The target was a nuclease-associated modular DNA-binding 1 domain-containing protein from Lachnospiraceae, possibly just one domain of it: MGKTRKLNQLDYETGKVIRTFSSLSEACDEFGISLYNIWHAIEKKNGIMPIKKLRFEYAEERVNNTKRKVKQLDYETGELIETYNNMEDAASDNFISVKALRKALSKRDGYMPVAKLRFEFI

The starting binder was a 122-residue nanobody: QVQLVESGGGSVQPGESLRLSCQASGRTVSDLLMAWYRQAPGKQRELVARITGFGRAYYGDSAWGRFTISRDNTRNTVYLQMTSLNVEDTAVYYCNGWERIEDDEIPPDQYWGRGTQVTVSS

The two are predicted to dock like this:
């Protein structure tokens, strides 16, 4: 039934990649879930299966994280300052590297303490 | 070697306007996070205005609604247009440029001008 697509299992709360499966079938076998249910979660529910506390995405979608919209928040208060169409724009506007921004978003909850900048994915 | 040179300071009466200029050499103003700071006698240096990479302005509380920061890339110059000046605006005004942050654990290089005096008195 169609092509084999690699599947990332994400941490339910944080969205960080825990591990990668070679196929939907492999993940289904591991967790005892149907192909329809995992497909439905990915296509309709942002990969979230709340009863089992599982979260998935297709692995090739991870490569496109730099295209996600980003919001800049006040470092101290969390008040919205600005929105950007992607990480490249947020980084260019704020004079930081995309690498530094990605590290903040993925590993530091969006905080950059030296620059006093704060970001979140939208 | 990066140099920032302020000009346009002087003595004015309350309610009058003044335009400060900051001309850069050694770097283009569009490649730095450019800002104006001021320091009144006996007070700490405070942010007046900052201009982002895309030309968006951020203002300190004392400048909000009265001052306008702008950038002219063809003259390699950043301006501060000040209107409705009052005695509390008396200070030395400094141009500042901040290099791009490659890694948030390492403070970037900063450049400061020598400052230009603004005096507002009756």
């Amino acid at each position: 039934m169609g092509k084999t697509r690699k599947l990332n299992q994400l941490d339910y709360e944080t969205g960080k990649v825990i591990r990668t499966f070679s196929s939907l079938s492999e993940a289904c076998d591991e967790f005892g879930i149907s192909l329809y249910n995992i497909w439905h979660a990915i296509e309709k529910k942002n990969g979230i299966m709340p009863i089992k506390k599982l979260r998935f995405e297709y692995a090739e979608e991870r490569v496109n994280n730099t295209k996600r919209k980003v919001k800049q928040l006040d470092y101290e208060t969390g008040e919205l300052i600005e929105t950007y169409n992607n990480m490249e724009d947020a980084a260019s506007d704020n004079f930081i590297s995309v690498k530094a921004l990605r590290k903040a978003l993925s590993k530091r909850d969006g905080y950059m303490p030296v620059a006093k900048l704060r970001f979140e994915f939208i | 070697q990066v140099q920032l040179v302020e000009s346009g300071g002087g003595s004015v009466q309350p309610g009058e306007s003044l335009r400060l200029s900051c001309q850069a050499s050694g770097r283009t103003v569009s490649d730095l996070l450019m800002a104006w700071y001021r320091q009144a006698p006996g007070k700490q240096r405070e942010l007046v205005a900052r201009i982002t990479g895309f030309g968006r302005a951020y203002y300190g509380d004392s400048a909000w609604g009265r001052f306008t920061i702008s950038r002219d890339n063809t003259r390699n110059t950043v301006y501060l247009q000040m209107t409705s000046l009052n005695v509390e605006d008396t200070a030395v005004y400094y141009c500042n440029g901040w290099e791009r942050i490659e890694d948030d654990e390492i403070p970037p290089d900063q450049y400061w001008g020598r400052g230009t005096q603004v005096t507002v008195s009756s």

The site centered on the target's helical Asp89, Ser92, Asp93 and Asn94 and the loop that follows, Phe95 to Ser97. In the starting model, CDR2 lay against the helix, CDR1 met Phe95, and CDR3 paired with the loop's backbone before reaching target Lys103, Arg108, Met112, Val114 and Ala115. Numbering is sequential along each chain and follows no antibody scheme.

All structures and outcomes here were predicted computationally, and none was measured. Each candidate was made from and compared with the best design so far, called the reference.

## Candidate 1: L32F and W98R

Together, L32F and W98R were predicted to boost binding. In CDR3, Trp98 had made no lasting contact, whereas Arg98 hydrogen-bonded to the backbone of target Asn94 and Phe95. Position 32 in CDR1 only grazed target Phe95 with either side chain. The new bonds offered a plausible explanation, although neither mutation was tested alone. Both were carried forward.

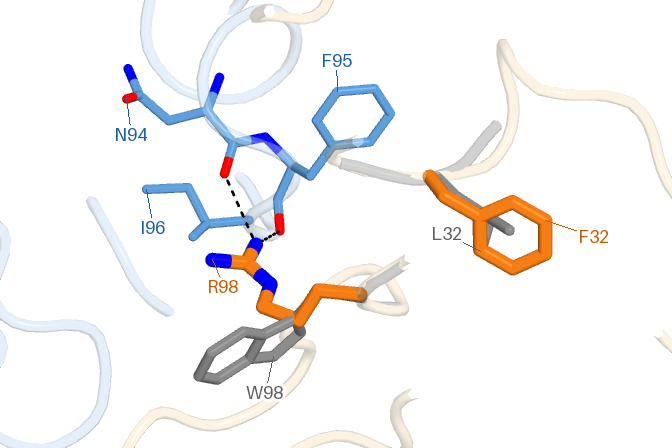
W98R and L32F near target Asn94, Phe95 and Ile96, with old side chains in gray, new ones in orange and target residues in blue. In every panel, a dashed line is a polar contact in that particular model; some don't hold up in repeat predictions, and the text doesn't count them.

## Candidate 2: F54W and R98K

The modelled interface deteriorated with F54W and R98K. Lys98, shorter than arginine and lacking its guanidinium group, lost the backbone hydrogen bonds. In CDR2, Trp54 still rested on target Asp89 and Asp93 but traded Ser92 for Tyr84. Either change could have been responsible, and neither was kept.

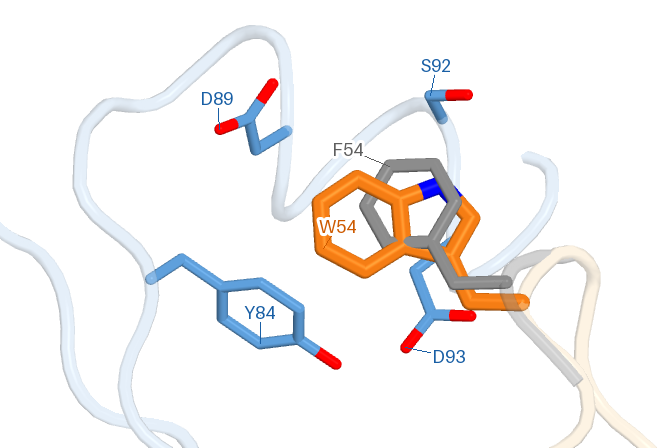
F54W beside target Tyr84, Asp89, Ser92 and Asp93.

## Candidate 3: E105K

E105K was expected to leave affinity about the same. The CDR3 glutamate had formed salt bridges with target Lys103 and Arg108, and lysine put a positive charge beside both. Those contacts did not explain the tolerance, though exposed salt bridges often contribute little. The reference retained Glu105.

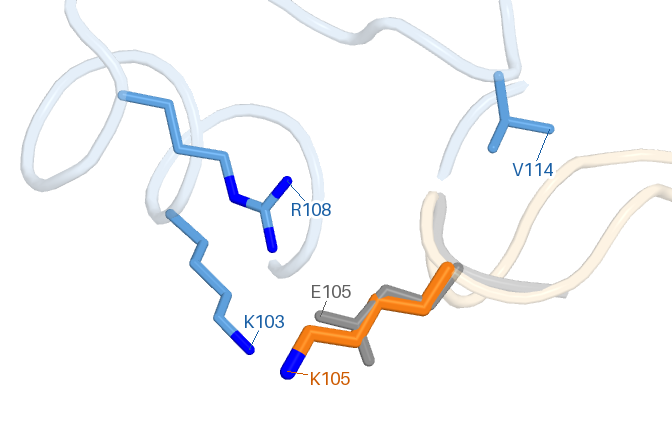
E105K with target Lys103, Arg108 and Val114.

## Candidate 4: F54D

F54D was computed to be strongly unfavorable. Binder Phe54 had lain across target Asp89, Ser92 and Asp93, but the variant could not be placed reliably, so its contacts were unknown. Swapping a broad ring for a carboxylate probably removed packing and brought repulsion from the acidic helix. Phe54 stayed.

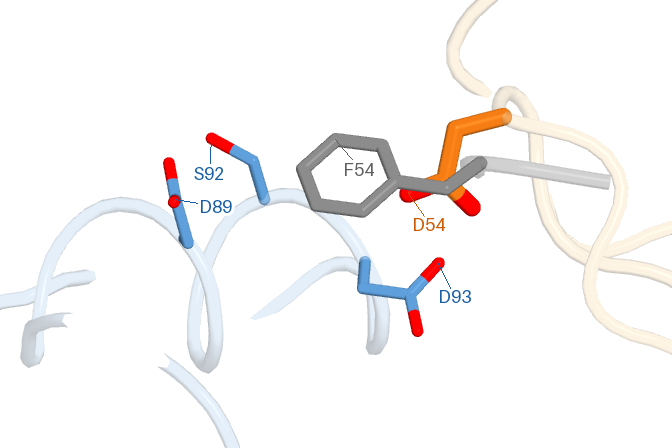
F54D laid onto the earlier design's pose, beside target Asp89, Ser92 and Asp93.

## Candidate 5: R56F

R56F was predicted to diminish binding. In the reference, this CDR2 arginine formed salt bridges with target Glu82 and Asp93 and a hydrogen bond to Tyr84. Phenylalanine still touched both acids, and binder Phe54 gained contact with target Tyr84, but packing apparently could not replace the polar interactions. The mutation was dropped.

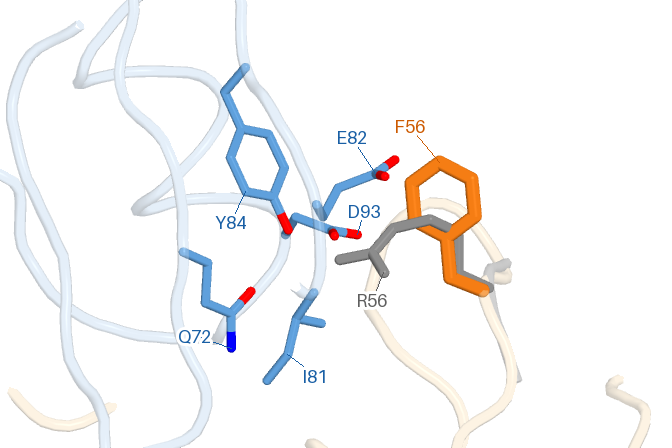
R56F among target Gln72, Glu82, Tyr84 and Asp93.

## Candidate 6: G53N

With G53N, predicted binding was essentially unchanged. Asn53 in CDR2 preserved glycine's backbone bonding to target Asp93, added hydrogen bonds to Ser92, and leaned on Asp93 and Phe95. The cost of desolvating an amide may have offset these additions. Gly53 remained in the reference.

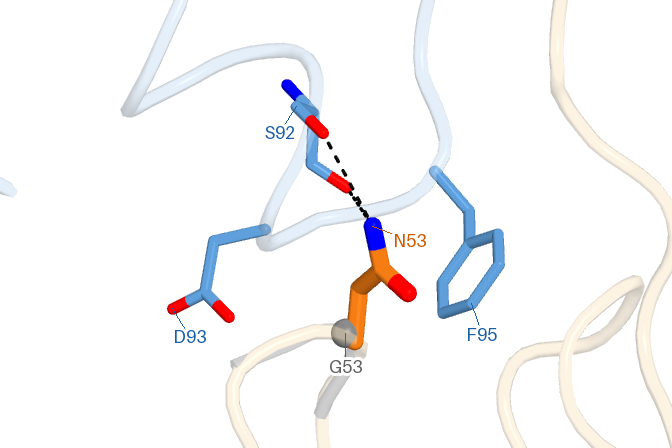
G53N next to target Ser92, Asp93 and Phe95.

## Candidate 7: T52F and R100K

The modelled interface improved when T52F was combined with R100K. In CDR2, Phe52 gave up threonine's hydrogen bond to target Asp93 but covered both Asp93 and Asn94. Lys100 in CDR3 lay along target Phe95, Ile96 and Ser97 as arginine had, while binder Arg56 lost its salt bridge to target Glu82. Broader packing by the ring may have helped, but the two effects could not be separated. This candidate became the reference.

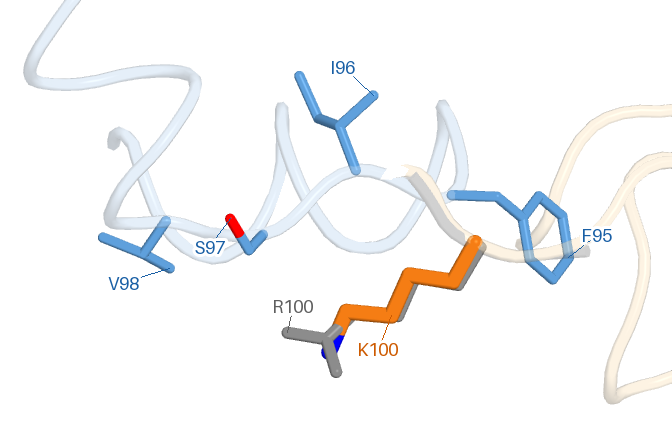
R100K along target Phe95, Ile96, Ser97 and Val98.

## Candidate 8: K100Q

K100Q was expected to enhance affinity. Glutamine touched the same target residues, Phe95 to Ser97. Elsewhere, binder Ile101 lost contact with target Ala115, and binder Glu105 lost its bridge to target Lys103, so the contacts offered no clear reason for the gain. Perhaps a modestly sized, neutral side chain suited this partly hydrophobic loop. Gln100 was carried forward.

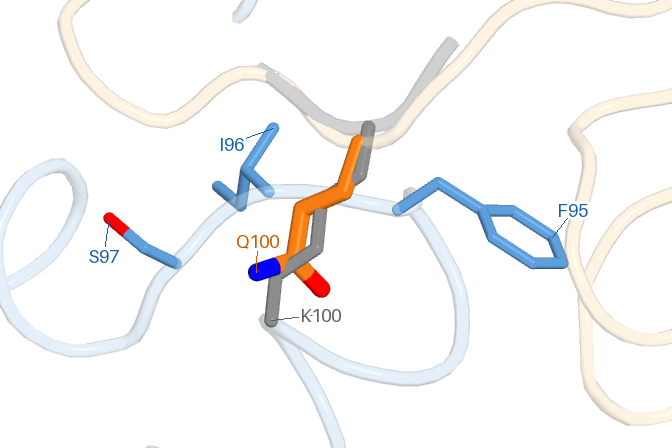
K100Q against target Phe95, Ile96 and Ser97.

## Candidate 9: L33E

L33E was computed to be unfavorable. Both side chains at this CDR1 position sat against target Phe95, but leucine offered the ring a nonpolar surface, while glutamate probably paid a penalty for partly burying its charge. Leu33 was retained.

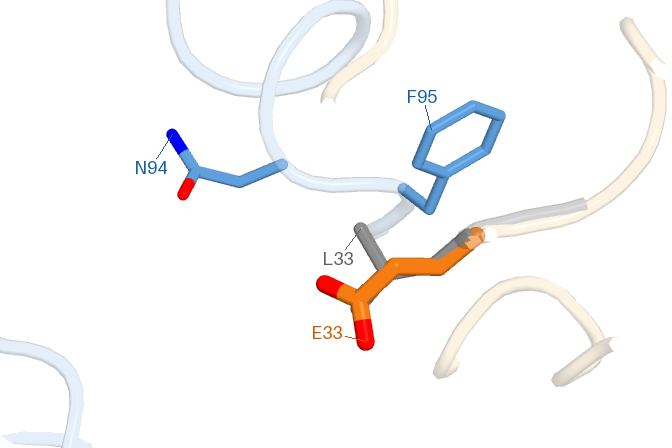
L33E beside target Asn94 and Phe95.

## Candidate 10: Q100Y

Q100Y was expected to reduce affinity. Tyrosine kept the contacts with target Phe95 to Ser97 and also reached Lys44 and Lys45. Binder Ile101 and Glu105 regained target Ala115 and Lys103, respectively. The wider footprint did not account for the decline, though accommodating the bulky ring may have carried a cost. The reference kept Gln100.

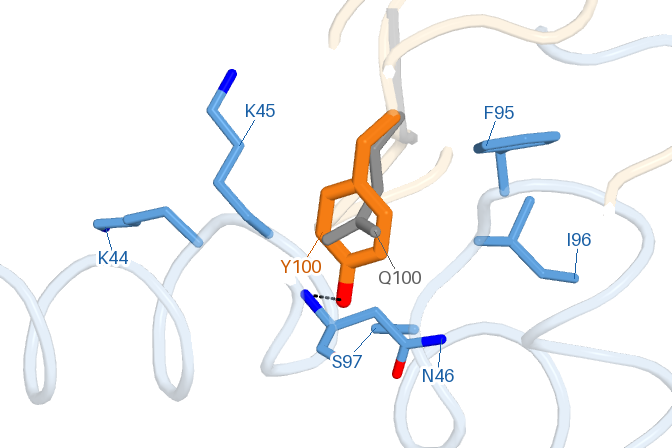
Q100Y with target Lys44, Lys45 and Phe95 to Ser97, the old binder laid onto the new pose.

## Candidate 11: F52Y and D104T

With F52Y and D104T, the modelled interface deteriorated. Tyr52 covered target Asp93 and Asn94 as phenylalanine had. In CDR3, Asp104 had hydrogen-bonded to the backbone of target Val114 and Ala115; threonine lost those bonds and settled against Ala100, Lys103, Ala104 and Met112. Binder Ser30 and Pro107 picked up target Pro50 and Val114, respectively. The lost backbone bonds seemed the likelier cause, although the tyrosine could not be excluded. Both mutations were discarded.

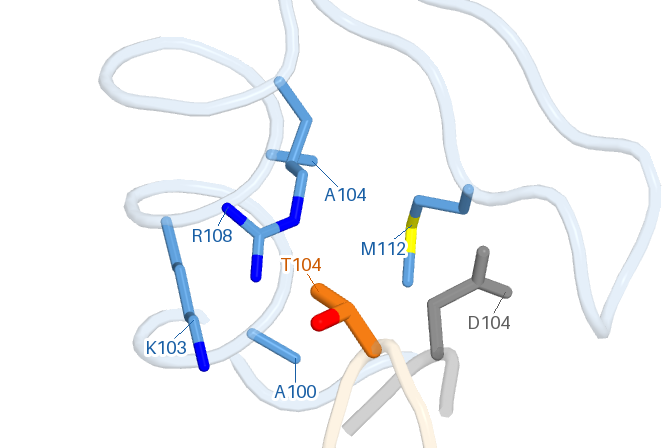
D104T with target Ala100, Lys103, Ala104 and Met112, the old binder laid onto the new pose.

## Candidate 12: F54L and Q100R

Pairing F54L with Q100R was predicted to diminish binding. Leu54 held on to target Asp89 and Asp93 but no longer reached Ser92, and Arg100 returned a positive charge to the same loop contacts. Binder Phe52 also lost target Asn94, while binder Ile101 regained target Ala115. Thinner coverage of the helix and the restored charge could both have mattered. The reference stood.

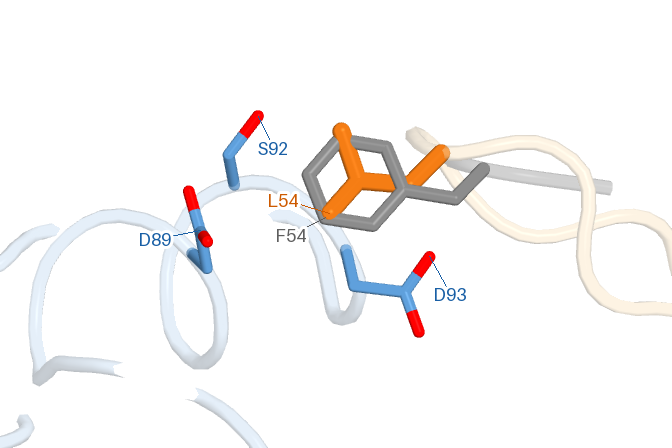
F54L over target Asp89, Ser92 and Asp93.

## Candidate 13: L33P and E105R

L33P with E105R was computed to be highly unfavorable. Pro33 still touched target Phe95, while Arg105 replaced the salt bridge to target Arg108 with like charge near Lys103 and Arg108. Since lysine had been tolerated at binder position 105 in an earlier reference, backbone strain from proline was a reasonable suspect, though an unproven one. Neither mutation was adopted.

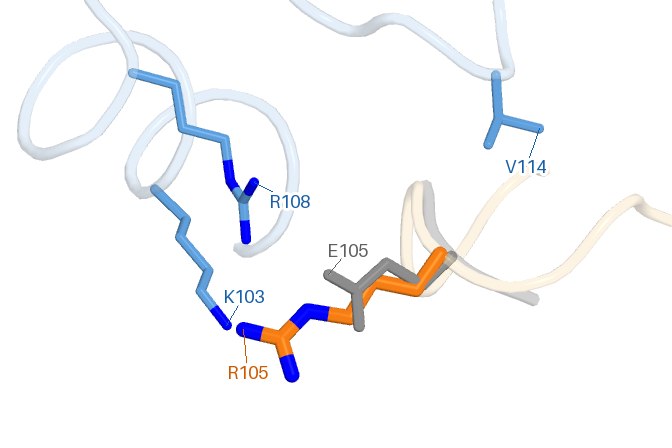
E105R near target Lys103, Arg108 and Val114.

## Candidate 14: R56K

R56K was expected to reduce affinity sharply. By this stage, binder Arg56 hydrogen-bonded to target Gln72 and Tyr84 and formed a salt bridge with Asp93. Lysine abandoned that network and paired with target Glu82. Positive charge alone was apparently insufficient, which suggested that arginine's reach and hydrogen-bonding geometry mattered. Arg56 stayed.

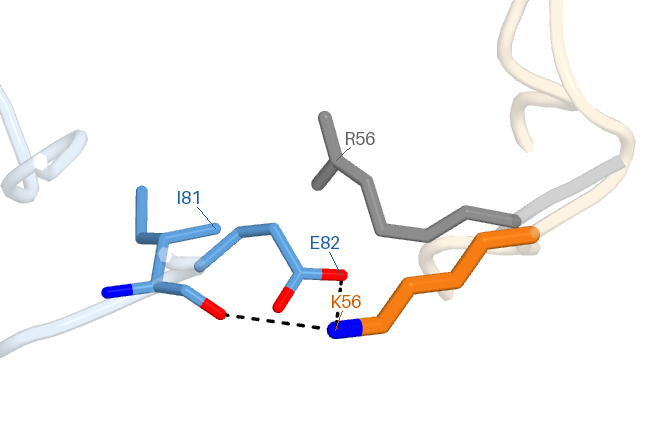
R56K with target Ile81 and Glu82, the old binder laid onto the new pose.

## Candidate 15: D31L and D104R

The modelled interface deteriorated greatly with D31L and D104R. Position 31 in CDR1 only brushed target Phe95 before and after. Arg104 lost the bonds to the backbone of target Val114 and Ala115 and lay against Ala104, Met112 and the like-charged Arg108. That pointed toward position 104 without isolating it. New contacts from binder Ile101 and Pro107 to target Ala115 and Val114 did not compensate, and both mutations were dropped.

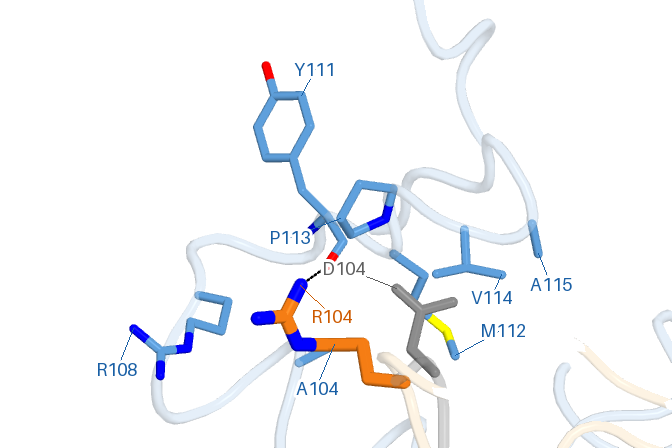
D104R among target Ala104, Arg108, Met112, Val114 and Ala115.

## The resulting design

The best design was candidate 8, carrying L32F, T52F, W98R and R100Q relative to the start. Its interface was modelled with confidence, and it was predicted to bind far better than the starting nanobody.

Its sequence was: QVQLVESGGGSVQPGESLRLSCQASGRTVSDFLMAWYRQAPGKQRELVARIFGFGRAYYGDSAWGRFTISRDNTRNTVYLQMTSLNVEDTAVYYCNGREQIEDDEIPPDQYWGRGTQVTVSS

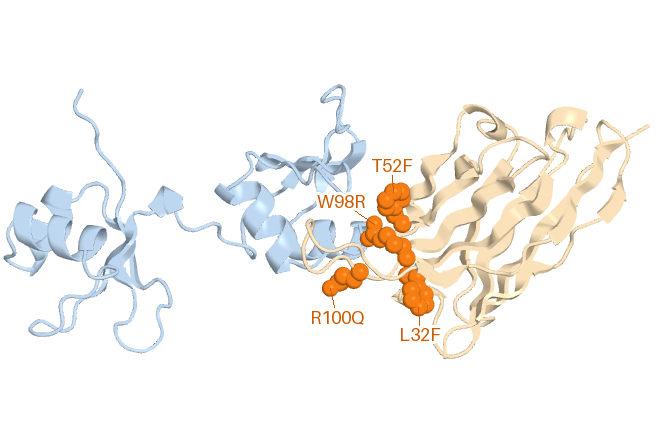
The whole final complex, with the target in pale blue, the binder in pale orange and side chains that differ from the start as orange spheres.

Along the target's acidic helix, the predictions favored phenylalanines at binder positions 52 and 54, with Arg56 linking target Gln72, Tyr84 and Asp93. Position 53 accepted glycine or asparagine. Around target Phe95 to Ser97, they favored nonpolar Leu33, Arg98 donating hydrogen bonds to the target backbone, and neutral Gln100, while binder Ile101 and Glu102 supplied main-chain bonds. Farther along, binder Asp104 offered a short carboxylate to the backbone of target Val114 and Ala115. Support for Phe52, Arg98 and Asp104 came only from paired mutations and was therefore less certain.

The predictions disfavored acids at binder positions 33 and 54, lysine or phenylalanine at 56, and lysine or tyrosine at 100. Overall, they favored nonpolar cover over the helix and Phe95, combined with well-placed hydrogen bonds, and gave no dependable reward for simply adding contacts or conserving a charge.